# Designing an antibody Fv against a DUF2470 protein

The target is a DUF2470 domain-containing protein from Chloroflexota.

Target sequence: MCTMIAERASIQGSGKTEKAWISIDSCDIYYDHPDHVDSEHAITLSFSNQIDPINSRISLELTPESAKEIITKIKAALSKGDSLER

Starting Fv, numbered sequentially along each chain: VH: QVQLQESGPGLVKPSETLSLTCTVSGGSLLSRDFGLGWIRQPPGKGLEWIGSIYRRGRTNYNPSLKSRVTISVDTSKNQFSLKMNSMTAADTAVYYCARIFIYLNPKNPNVPYELFDYWGQGTLVTVSS VL: QSALTQPPSVSGAPGQRVAISCTGSSANIGAGYGVHWYQQLPRTAPKLLIYGNNIRFSGVPDRFSGSQSGTSASLVITGLQPEDEADYFCQSTESSTGRLVFGTGTKVTVL

Folding the sequences together gives this model.
């Protein structure tokens, strides 16, 4: 029996698939073994629309180090944006 | 869009081994979000789960069938297979392959939903001497 | 050995409301594994209708709805139509084995 580490964020956004932009309202965040990244563990980000979670999904697998870097750079970008708006 | 198609013999002799293959197209074969399963339905009766296969080769089988069932996957062909030994007349049924959607609830991550989102059309297997 | 129990049949006239119960136990529905519903039209494969207790699968009309309480679940069809005549199965997971378990099935007849 394995305990899955999972978090869910309620969000507002859009994601581009191969064919169209789709509305997304949820992001599931997993710490688990990846399927498509050569690493023992990864952060998986699964963006979806809760009206149809099966068919409205965009997923990323990131090494834990890459996930930390993205967090740092998102924070930096938001901080710079706030300074421009005052 | 995901499509699944069963293939294999429609007639099996008693005591012989059933071998069925399911070809998956238009979507993921195995991942964190998706597994693959086999289900059967005797004529005029209900649905019985046979077993499932998941990423990294994990399998789970119906305890009542476990001793004679093997499920395997060939990712290079986008196929997975059912092998069932020692067939009897009681095993006559329509056999379906289906994709499993694994949906985690972060509030209860140890009790995932597992459900069959897309099904093959089924293949009748008759066990007859 | 625990199947989910459903009534063998329910019936209604066009436009009416029917409800199908799915009775489980603390070892499946009551453990929080969720309930999923399938529609099987005559001589066809089952297809997903409702999952996660109350989420409609893509393309399913909003006259279909699901709910769960305690160890039981319910599928409701409002505005019953002739094409709804089918067999309906619930499904969940058995906590002790991880077995995927189906309900006994309910035939809906449109009068």
């Amino acid at each position: 029996m394995c305990t899955m580490i999972a978090e869910r964020a309620s969000i507002q956004g859009s994601g581009k698939t191969e064919k169209a932009w789709i509305s997304i309202d949820s992001c599931d965040i997993y710490y688990d073994h990846p399927d498509h990244v050569d690493s023992e563990h990864a952060i998986t980000l699964s963006f979806s629309n809760q009206i149809d979670p099966i068919n409205s999904r965009i997923s990323l697998e990131l090494t834990p180090e890459s996930a930390k870097e993205i967090i740092t750079k998102i924070k930096a970008a938001l901080s710079k944006g706030d300074s421009l708006e005052r | 869009q995901v499509q699944l198609q069963e293939s294999g013999p429609g007639l099996v002799k008693p005591s012989e081994t059933l071998s069925l293959t399911c070809t998956v197209s238009g979507g993921s074969l195995l991942s964190r979000d998706f597994g693959l399963g086999w289900i059967r339905q005797p004529p005029g009766k209900g649905l019985e789960w046979i077993g499932s296969i998941y990423r990294r080769g994990r399998t789970n089988y119906n305890p009542s069938l476990k001793s004679r069932v093997t499920i395997s996957v060939d990712t290079s062909k986008n196929q997975f297979s059912l092998k069932m030994n020692s067939m009897t007349a009681a095993d006559t049924a329509v056999y379906y392959c289906a994709r499993i959607f694994i949906y985690l609830n972060p509030k209860n991550p140890n009790v995932p939903y597992e459900l069959f989102d897309y099904w093959g059309q089924g293949t009748l297997v008759t066990v007859s001497s | 050995q625990s199947a989910l129990t459903q009534p063998p049949s329910v019936s209604g006239a066009p436009g009416q409301r029917v409800a199908i119960s799915c009775t489980g136990s603390s070892a499946n529905i009551g453990a929080g594994y969720g309930v999923h519903w399938y529609q099987q039209l005559p001589r066809t494969a089952p297809k997903l209708l409702i999952y996660g207790n109350n989420i409609r699968f893509s393309g399913v009309p909003d006259r279909f709805s699901g709910s769960q309480s305690g160890t039981s679940a319910s599928l409701v069809i409002t505005g019953l139509q002739p094409e709804d005549e089918a067999d309906y199965f619930c499904q969940s997971t058995e906590s002790s084995t991880g077995r995927l378990v189906f309900g006994t099935g309910t035939k809906v007849t449109v009068l």

All structures and binding effects described here are computed, not measured.

## Trial 1: heavy-chain D33W

Heavy-chain Asp33 forms a salt bridge with target Arg57. Is that worth trading for a tryptophan?

Result: Predicted binding is improved, and this design becomes the reference, the best so far on which the next trials build. Trp33 lies against target Thr44, Ser46, Arg57 and Ser59. Covering this patch probably outweighs losing the salt bridge and some contacts of heavy-chain Arg32 and Arg56.

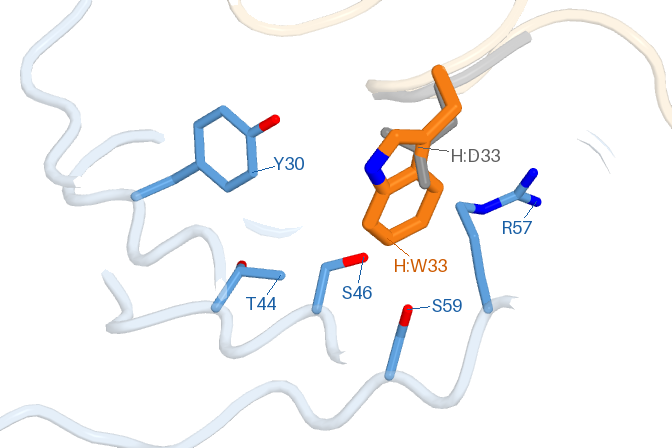
Heavy-chain D33W, with the old side chain gray, the new one orange, and target Tyr30, Thr44, Ser46, Arg57 and Ser59 blue. Throughout, dashed lines are the polar contacts of just the one model drawn; the description keeps to bonds found in a majority of the models.

## Trial 2: light-chain I55T + T97S

Light-chain Ile55 rests on target Pro53, while light-chain Thr97 has no lasting contact. What do the smaller threonine and serine do?

Result: Predicted binding is essentially unchanged, and the reference stays. Thr55 only grazes target Gln50 and Ile51, and Ser97 finds no partner, suggesting that neither original side chain is critical.

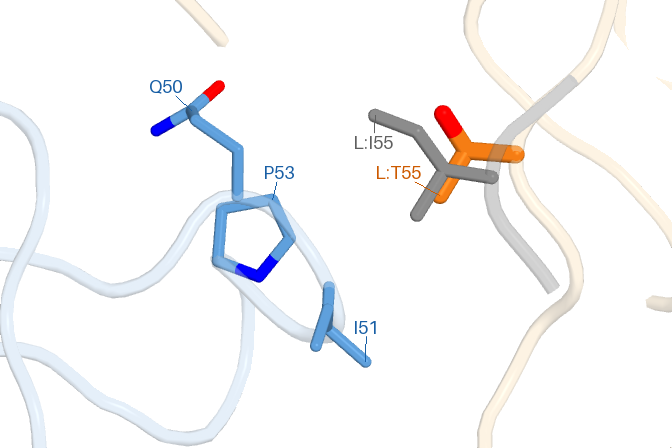
Light-chain I55T beside target Gln50, Ile51 and Pro53.

## Trial 3: heavy-chain R56Q + N110Q

Heavy-chain Arg56 and Asn110 touch target His33 and Thr3, respectively. How does glutamine fare at both positions?

Result: The pair is predicted to be harmless but brings no clear gain and is not kept. Gln56 and Gln110 hydrogen-bond to the target backbone at Pro34 and Met4. Heavy-chain Tyr103 loses its hydrogen bond to target Gln50, perhaps offsetting them.

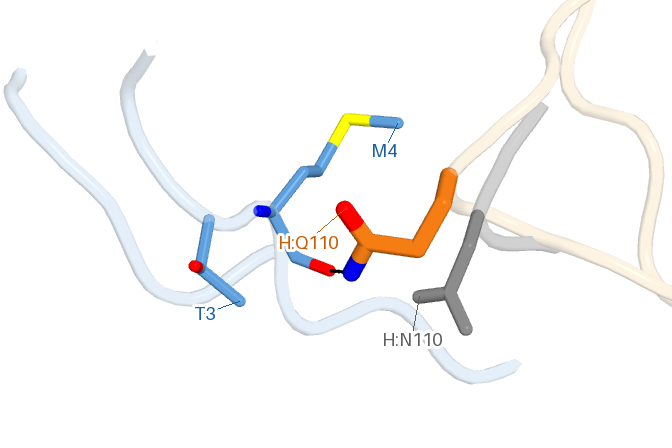
Heavy-chain N110Q beside target Thr3 and Met4.

## Trial 4: heavy-chain R56T + D117E

Heavy-chain Arg56 contacts target His33, and heavy-chain Asp117 sits against target Ile54. What follows if they become threonine and glutamate?

Result: The design underperforms badly in silico and is dropped. No reliable bound arrangement emerges, so contacts cannot explain the result or single out either change.

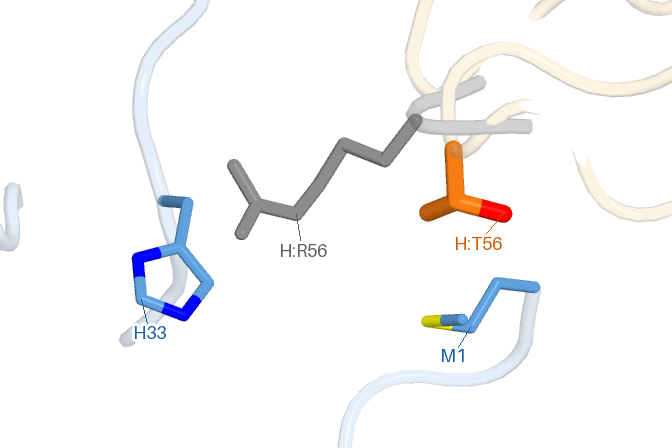
Heavy-chain R56T with target Met1 and His33.

## Trial 5: heavy-chain F101V + P109V

Heavy-chain Phe101 lies against target Pro53, Ile54 and Arg57, while heavy-chain Pro109 skims target Met4 and Ala6. What happens with valine in both places?

Result: Predicted binding is greatly improved, making this the reference. Val101 retains only target Ile54, while Val109 meets target Ala6, Glu7 and Arg8. Among other shifts, the backbone of heavy-chain Ile102 gains a hydrogen bond to target Arg57. Removing a bulky ring and a rigid proline may let the CDR-H3 loop settle better.

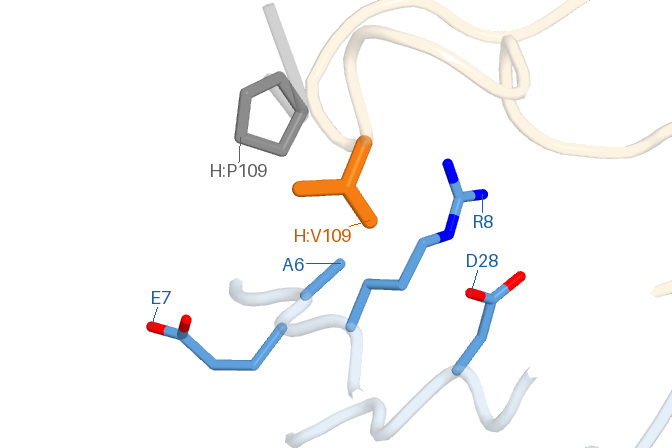
Heavy-chain P109V beside target Ala6, Glu7, Arg8 and Asp28.

## Trial 6: heavy-chain W33D

Heavy-chain Trp33 now covers target Tyr30, Thr44, Ser46 and Arg57. How does the original aspartate compare in this setting?

Result: The reversal is computed to be unfavorable, so Trp33 stays. Asp33 regains the salt bridge to target Arg57 but leaves the rest of the patch, again suggesting that coverage matters more than charge pairing.

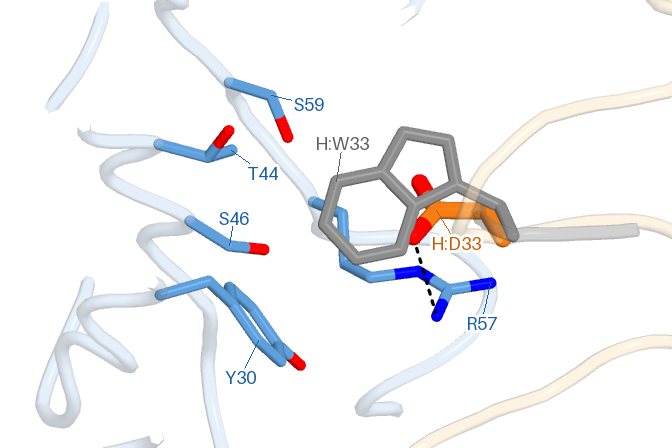
Heavy-chain W33D with target Tyr30, Thr44, Ser46, Arg57 and Ser59.

## Trial 7: heavy-chain R56K + P106L + V109I

In the heavy chain, Arg56 touches target His33, the Pro106 backbone hydrogen-bonds to target Arg8, and Val109 lies along target Ala6 to Arg8. What do lysine, leucine and isoleucine bring?

Result: Predicted binding is sharply reduced, and the reference stands. Lys56 only brushes its partner, Ile109 moves to target Met4, and heavy-chain residues 104 and 106 lose their backbone bonds to target Arg8. The larger loop residues may push the binder into a different position.

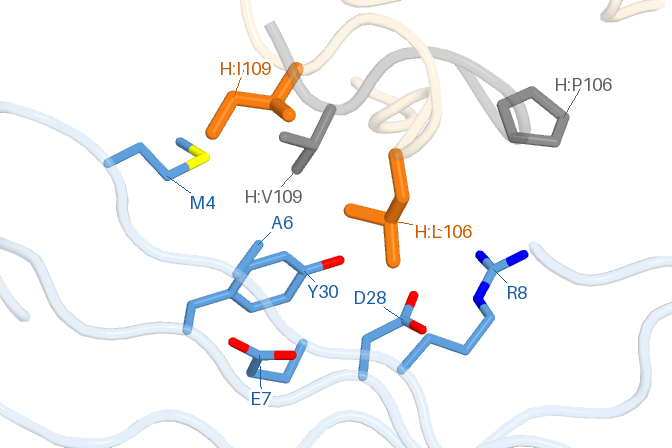
Heavy-chain V109I + P106L near target Met4, Ala6, Glu7 and Arg8, with the old binder overlaid on the new pose.

## Trial 8: heavy-chain L104M + P112V, light-chain Y51F

Heavy-chain Leu104 touches target Asp28 and Tyr30 and bonds through its backbone to target Arg8; heavy-chain Pro112 has no stable partner. Light-chain Tyr51 hydrogen-bonds to target Asp52 and rests on target Pro53 and Ile54. How do methionine, valine and phenylalanine compare?

Result: The set is predicted to be very harmful and is discarded. Met104 contacts target Met4 and Tyr30 but loses the backbone bond, and Val112 hardly reaches the target. Phe51 keeps its packing but lacks the hydroxyl for target Asp52. Either lost hydrogen bond could contribute.

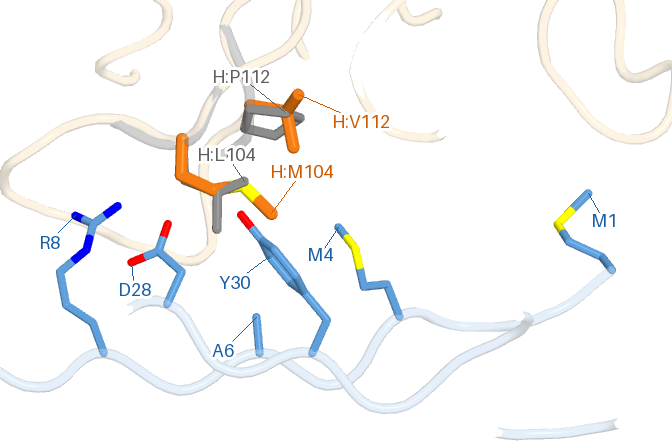
Heavy-chain L104M + P112V near target Met4, Arg8, Asp28 and Tyr30.

## Trial 9: heavy-chain R56E + P106D, light-chain Y51F

Heavy-chain Arg56 and Pro106 contact target His33 and Arg8, and light-chain Tyr51 bonds to target Asp52. What if the first two turn acidic and the tyrosine loses its hydroxyl?

Result: This design strongly underperforms the reference in silico and is set aside. Asp106 forms a salt bridge with target Arg8, but Glu56 disengages, Phe51 cannot hydrogen-bond, and heavy-chain residues 102, 105 and 106 lose backbone bonds to the target. The new charge pair apparently cannot compensate.

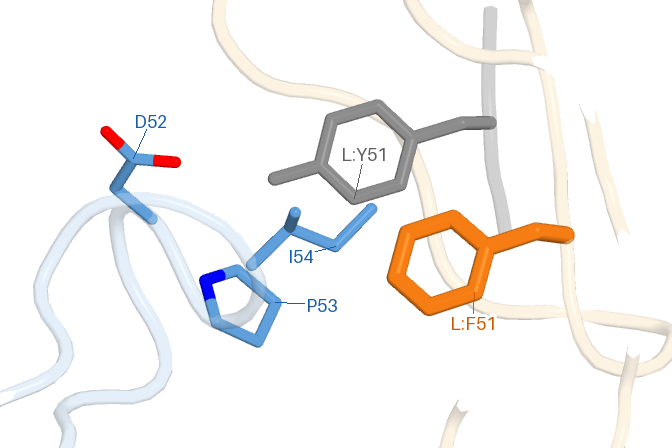
Light-chain Y51F beside target Asp52, Pro53 and Ile54.

## Trial 10: heavy-chain N105S + P112I, light-chain G98R

The backbone of heavy-chain Asn105 bonds to target Arg8, while heavy-chain Pro112 and light-chain Gly98 make no consistent contact. What comes of serine, isoleucine and arginine here?

Result: The combination outperforms the reference in silico and replaces it. Ser105 keeps the backbone bond, Ile112 reaches target Met4, and Arg98 remains unengaged. The added hydrophobic contact is a plausible cause, though no change is tested alone.

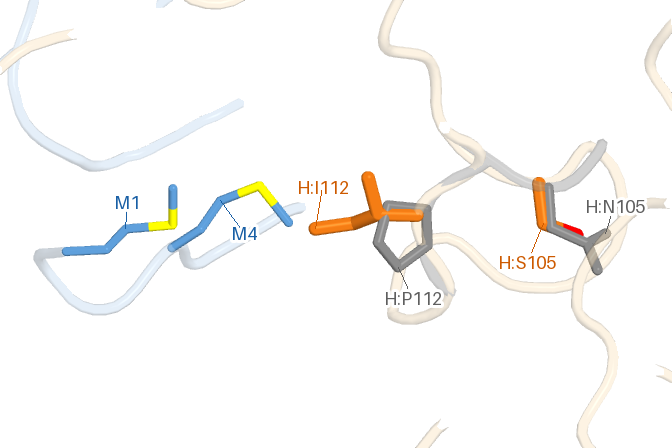
Heavy-chain N105S + P112I with target Met1 and Met4.

## Trial 11: heavy-chain V109P

Heavy-chain Val109 sits against target Ala6 and Arg8. Does returning to proline matter?

Result: Predicted binding is reduced, so Val109 is retained. Pro109 touches only target Arg8. This single change shows that valine contributes in its own right, probably through its contact with target Ala6 or its freer backbone.

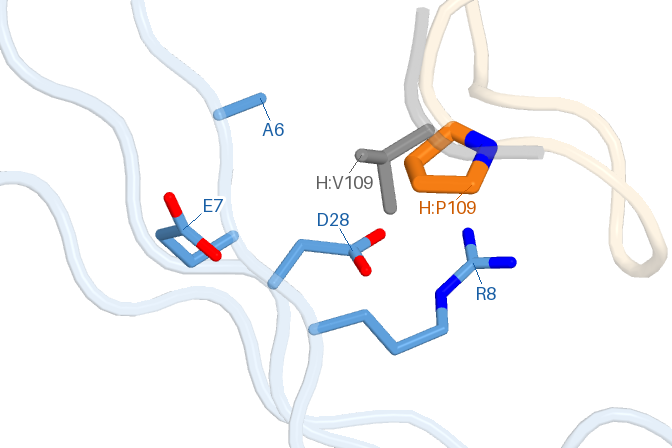
Heavy-chain V109P beside target Ala6, Glu7, Arg8 and Asp28.

## Trial 12: heavy-chain R55T + Y103L

Heavy-chain Arg55 forms salt bridges with target Asp32 and Asp35 and bonds to the target His33 backbone. Heavy-chain Tyr103 covers target Pro53 and Ile54. How do threonine and leucine fare?

Result: The pair is computed to be highly unfavorable and is not adopted. Thr55 holds only target Asp35, and Leu103 only target Pro53. Losing a positive charge beside two acids is a likely cost, and the reduced packing may add to it.

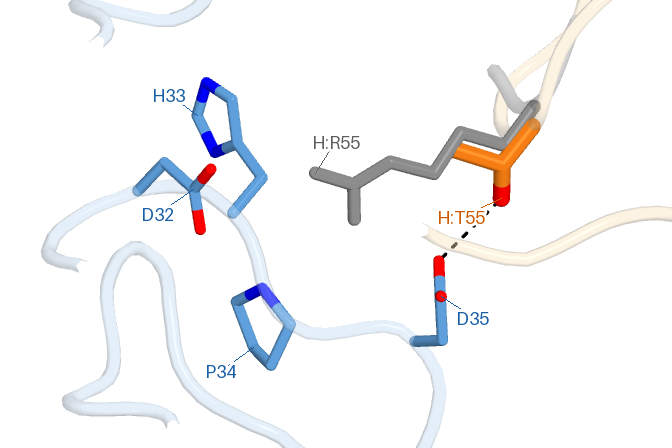
Heavy-chain R55T beside target Asp32, His33, Pro34 and Asp35.

## Trial 13: heavy-chain R55H + V109E, light-chain R98W

Heavy-chain Arg55 bridges target Asp32 and Asp35, heavy-chain Val109 touches target Ala6 and Arg8, and light-chain Arg98 has no regular partner. What do histidine, glutamate and tryptophan do?

Result: A large drop in predicted binding leaves the reference in place. His55 hydrogen-bonds to target Asp35 but forms neither salt bridge. Glu109 touches target Arg8 without pairing charges, and Trp98 stays unengaged. The heavy-chain losses seem the likelier cause.

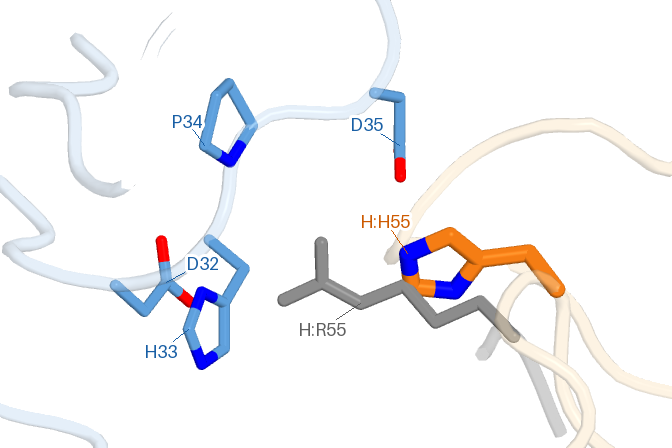
Heavy-chain R55H beside target Asp32, His33, Pro34 and Asp35.

## Trial 14: heavy-chain W33N + R55K, light-chain Y51V

Heavy-chain Trp33 covers the patch around target Thr44, heavy-chain Arg55 pairs with target Asp32 and Asp35, and light-chain Tyr51 contacts target Asp52 to Ile54. How do asparagine, lysine and valine compare?

Result: Together they are predicted to be very harmful, and none is kept. Asn33 contacts only target Arg57, and Val51 only target Ile54. Lys55 keeps target Asp35 but misses Asp32, hinting that arginine's broad tip matters as well as its charge.

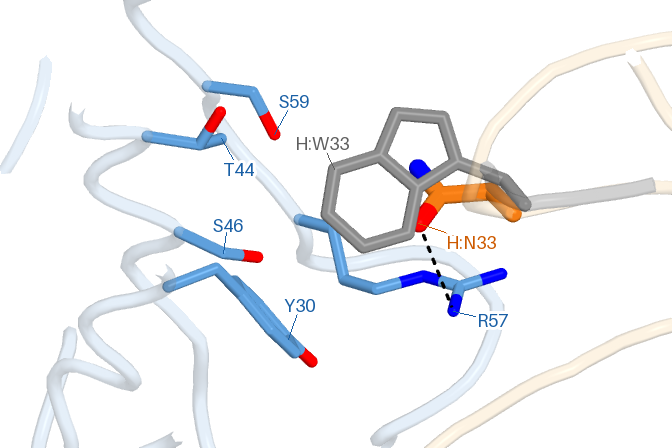
Heavy-chain W33N with target Tyr30, Thr44, Ser46, Arg57 and Ser59.

## Trial 15: heavy-chain W33K + K107L

Heavy-chain Trp33 spans target Tyr30, Thr44, Ser46, Arg57 and Ser59, while heavy-chain Lys107 grazes target Arg8. What happens with lysine and leucine, respectively?

Result: The design underperforms in silico, and the reference holds. Leu107 remains peripheral. Lys33 touches only target Arg57, bringing like charges together, so lost coverage and repulsion are plausible reasons.

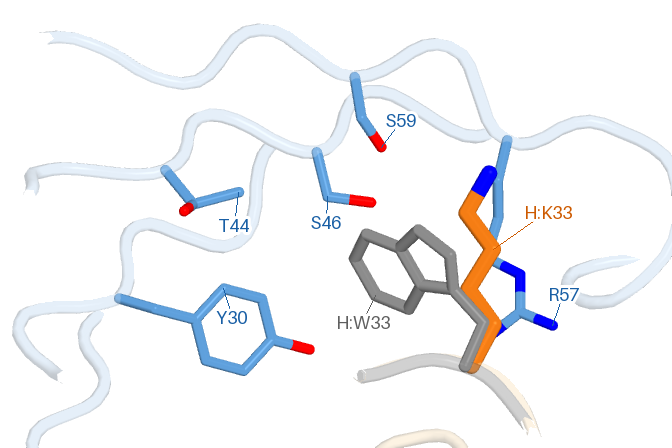
Heavy-chain W33K with target Tyr30, Thr44, Ser46, Arg57 and Ser59.

## What this target wants from a binder

The best design comes from trial 10 and far outperforms the start in silico, with a confidently modelled interface. It carries heavy-chain D33W + F101V + N105S + P109V + P112I and light-chain G98R.

Final Fv: VH: QVQLQESGPGLVKPSETLSLTCTVSGGSLLSRWFGLGWIRQPPGKGLEWIGSIYRRGRTNYNPSLKSRVTISVDTSKNQFSLKMNSMTAADTAVYYCARIVIYLSPKNVNVIYELFDYWGQGTLVTVSS VL: QSALTQPPSVSGAPGQRVAISCTGSSANIGAGYGVHWYQQLPRTAPKLLIYGNNIRFSGVPDRFSGSQSGTSASLVITGLQPEDEADYFCQSTESSTRRLVFGTGTKVTVL

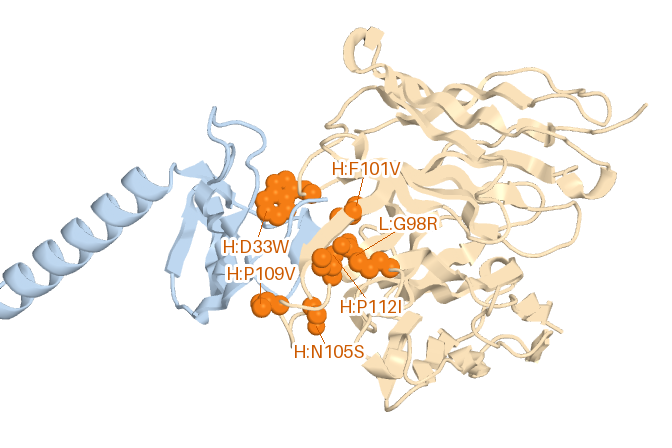
The final complex, with the target pale blue, the binder pale orange, and side chains that differ from the start as orange spheres.

The predictions most clearly favor tryptophan at heavy-chain 33, spread over the strand surface beside target Arg57, and valine at heavy-chain 109, against target Ala6 and Arg8. Single changes support both.

Evidence from combined changes is less direct. In the heavy chain, it favors Arg55 between target Asp32 and Asp35, compact Val101 and aromatic Tyr103 near target Ile54, and hydrophobic Ile112 on target Met4. It also favors keeping heavy-chain Leu104 and Pro106, whose backbones bond to target Arg8, and light-chain Tyr51, whose hydroxyl reaches target Asp52.

The predictions argue against small polar or charged residues at heavy-chain 33, against replacing heavy-chain Arg55, and against gaining a salt bridge at the expense of broad packing or the backbone hydrogen bonds of CDR-H3.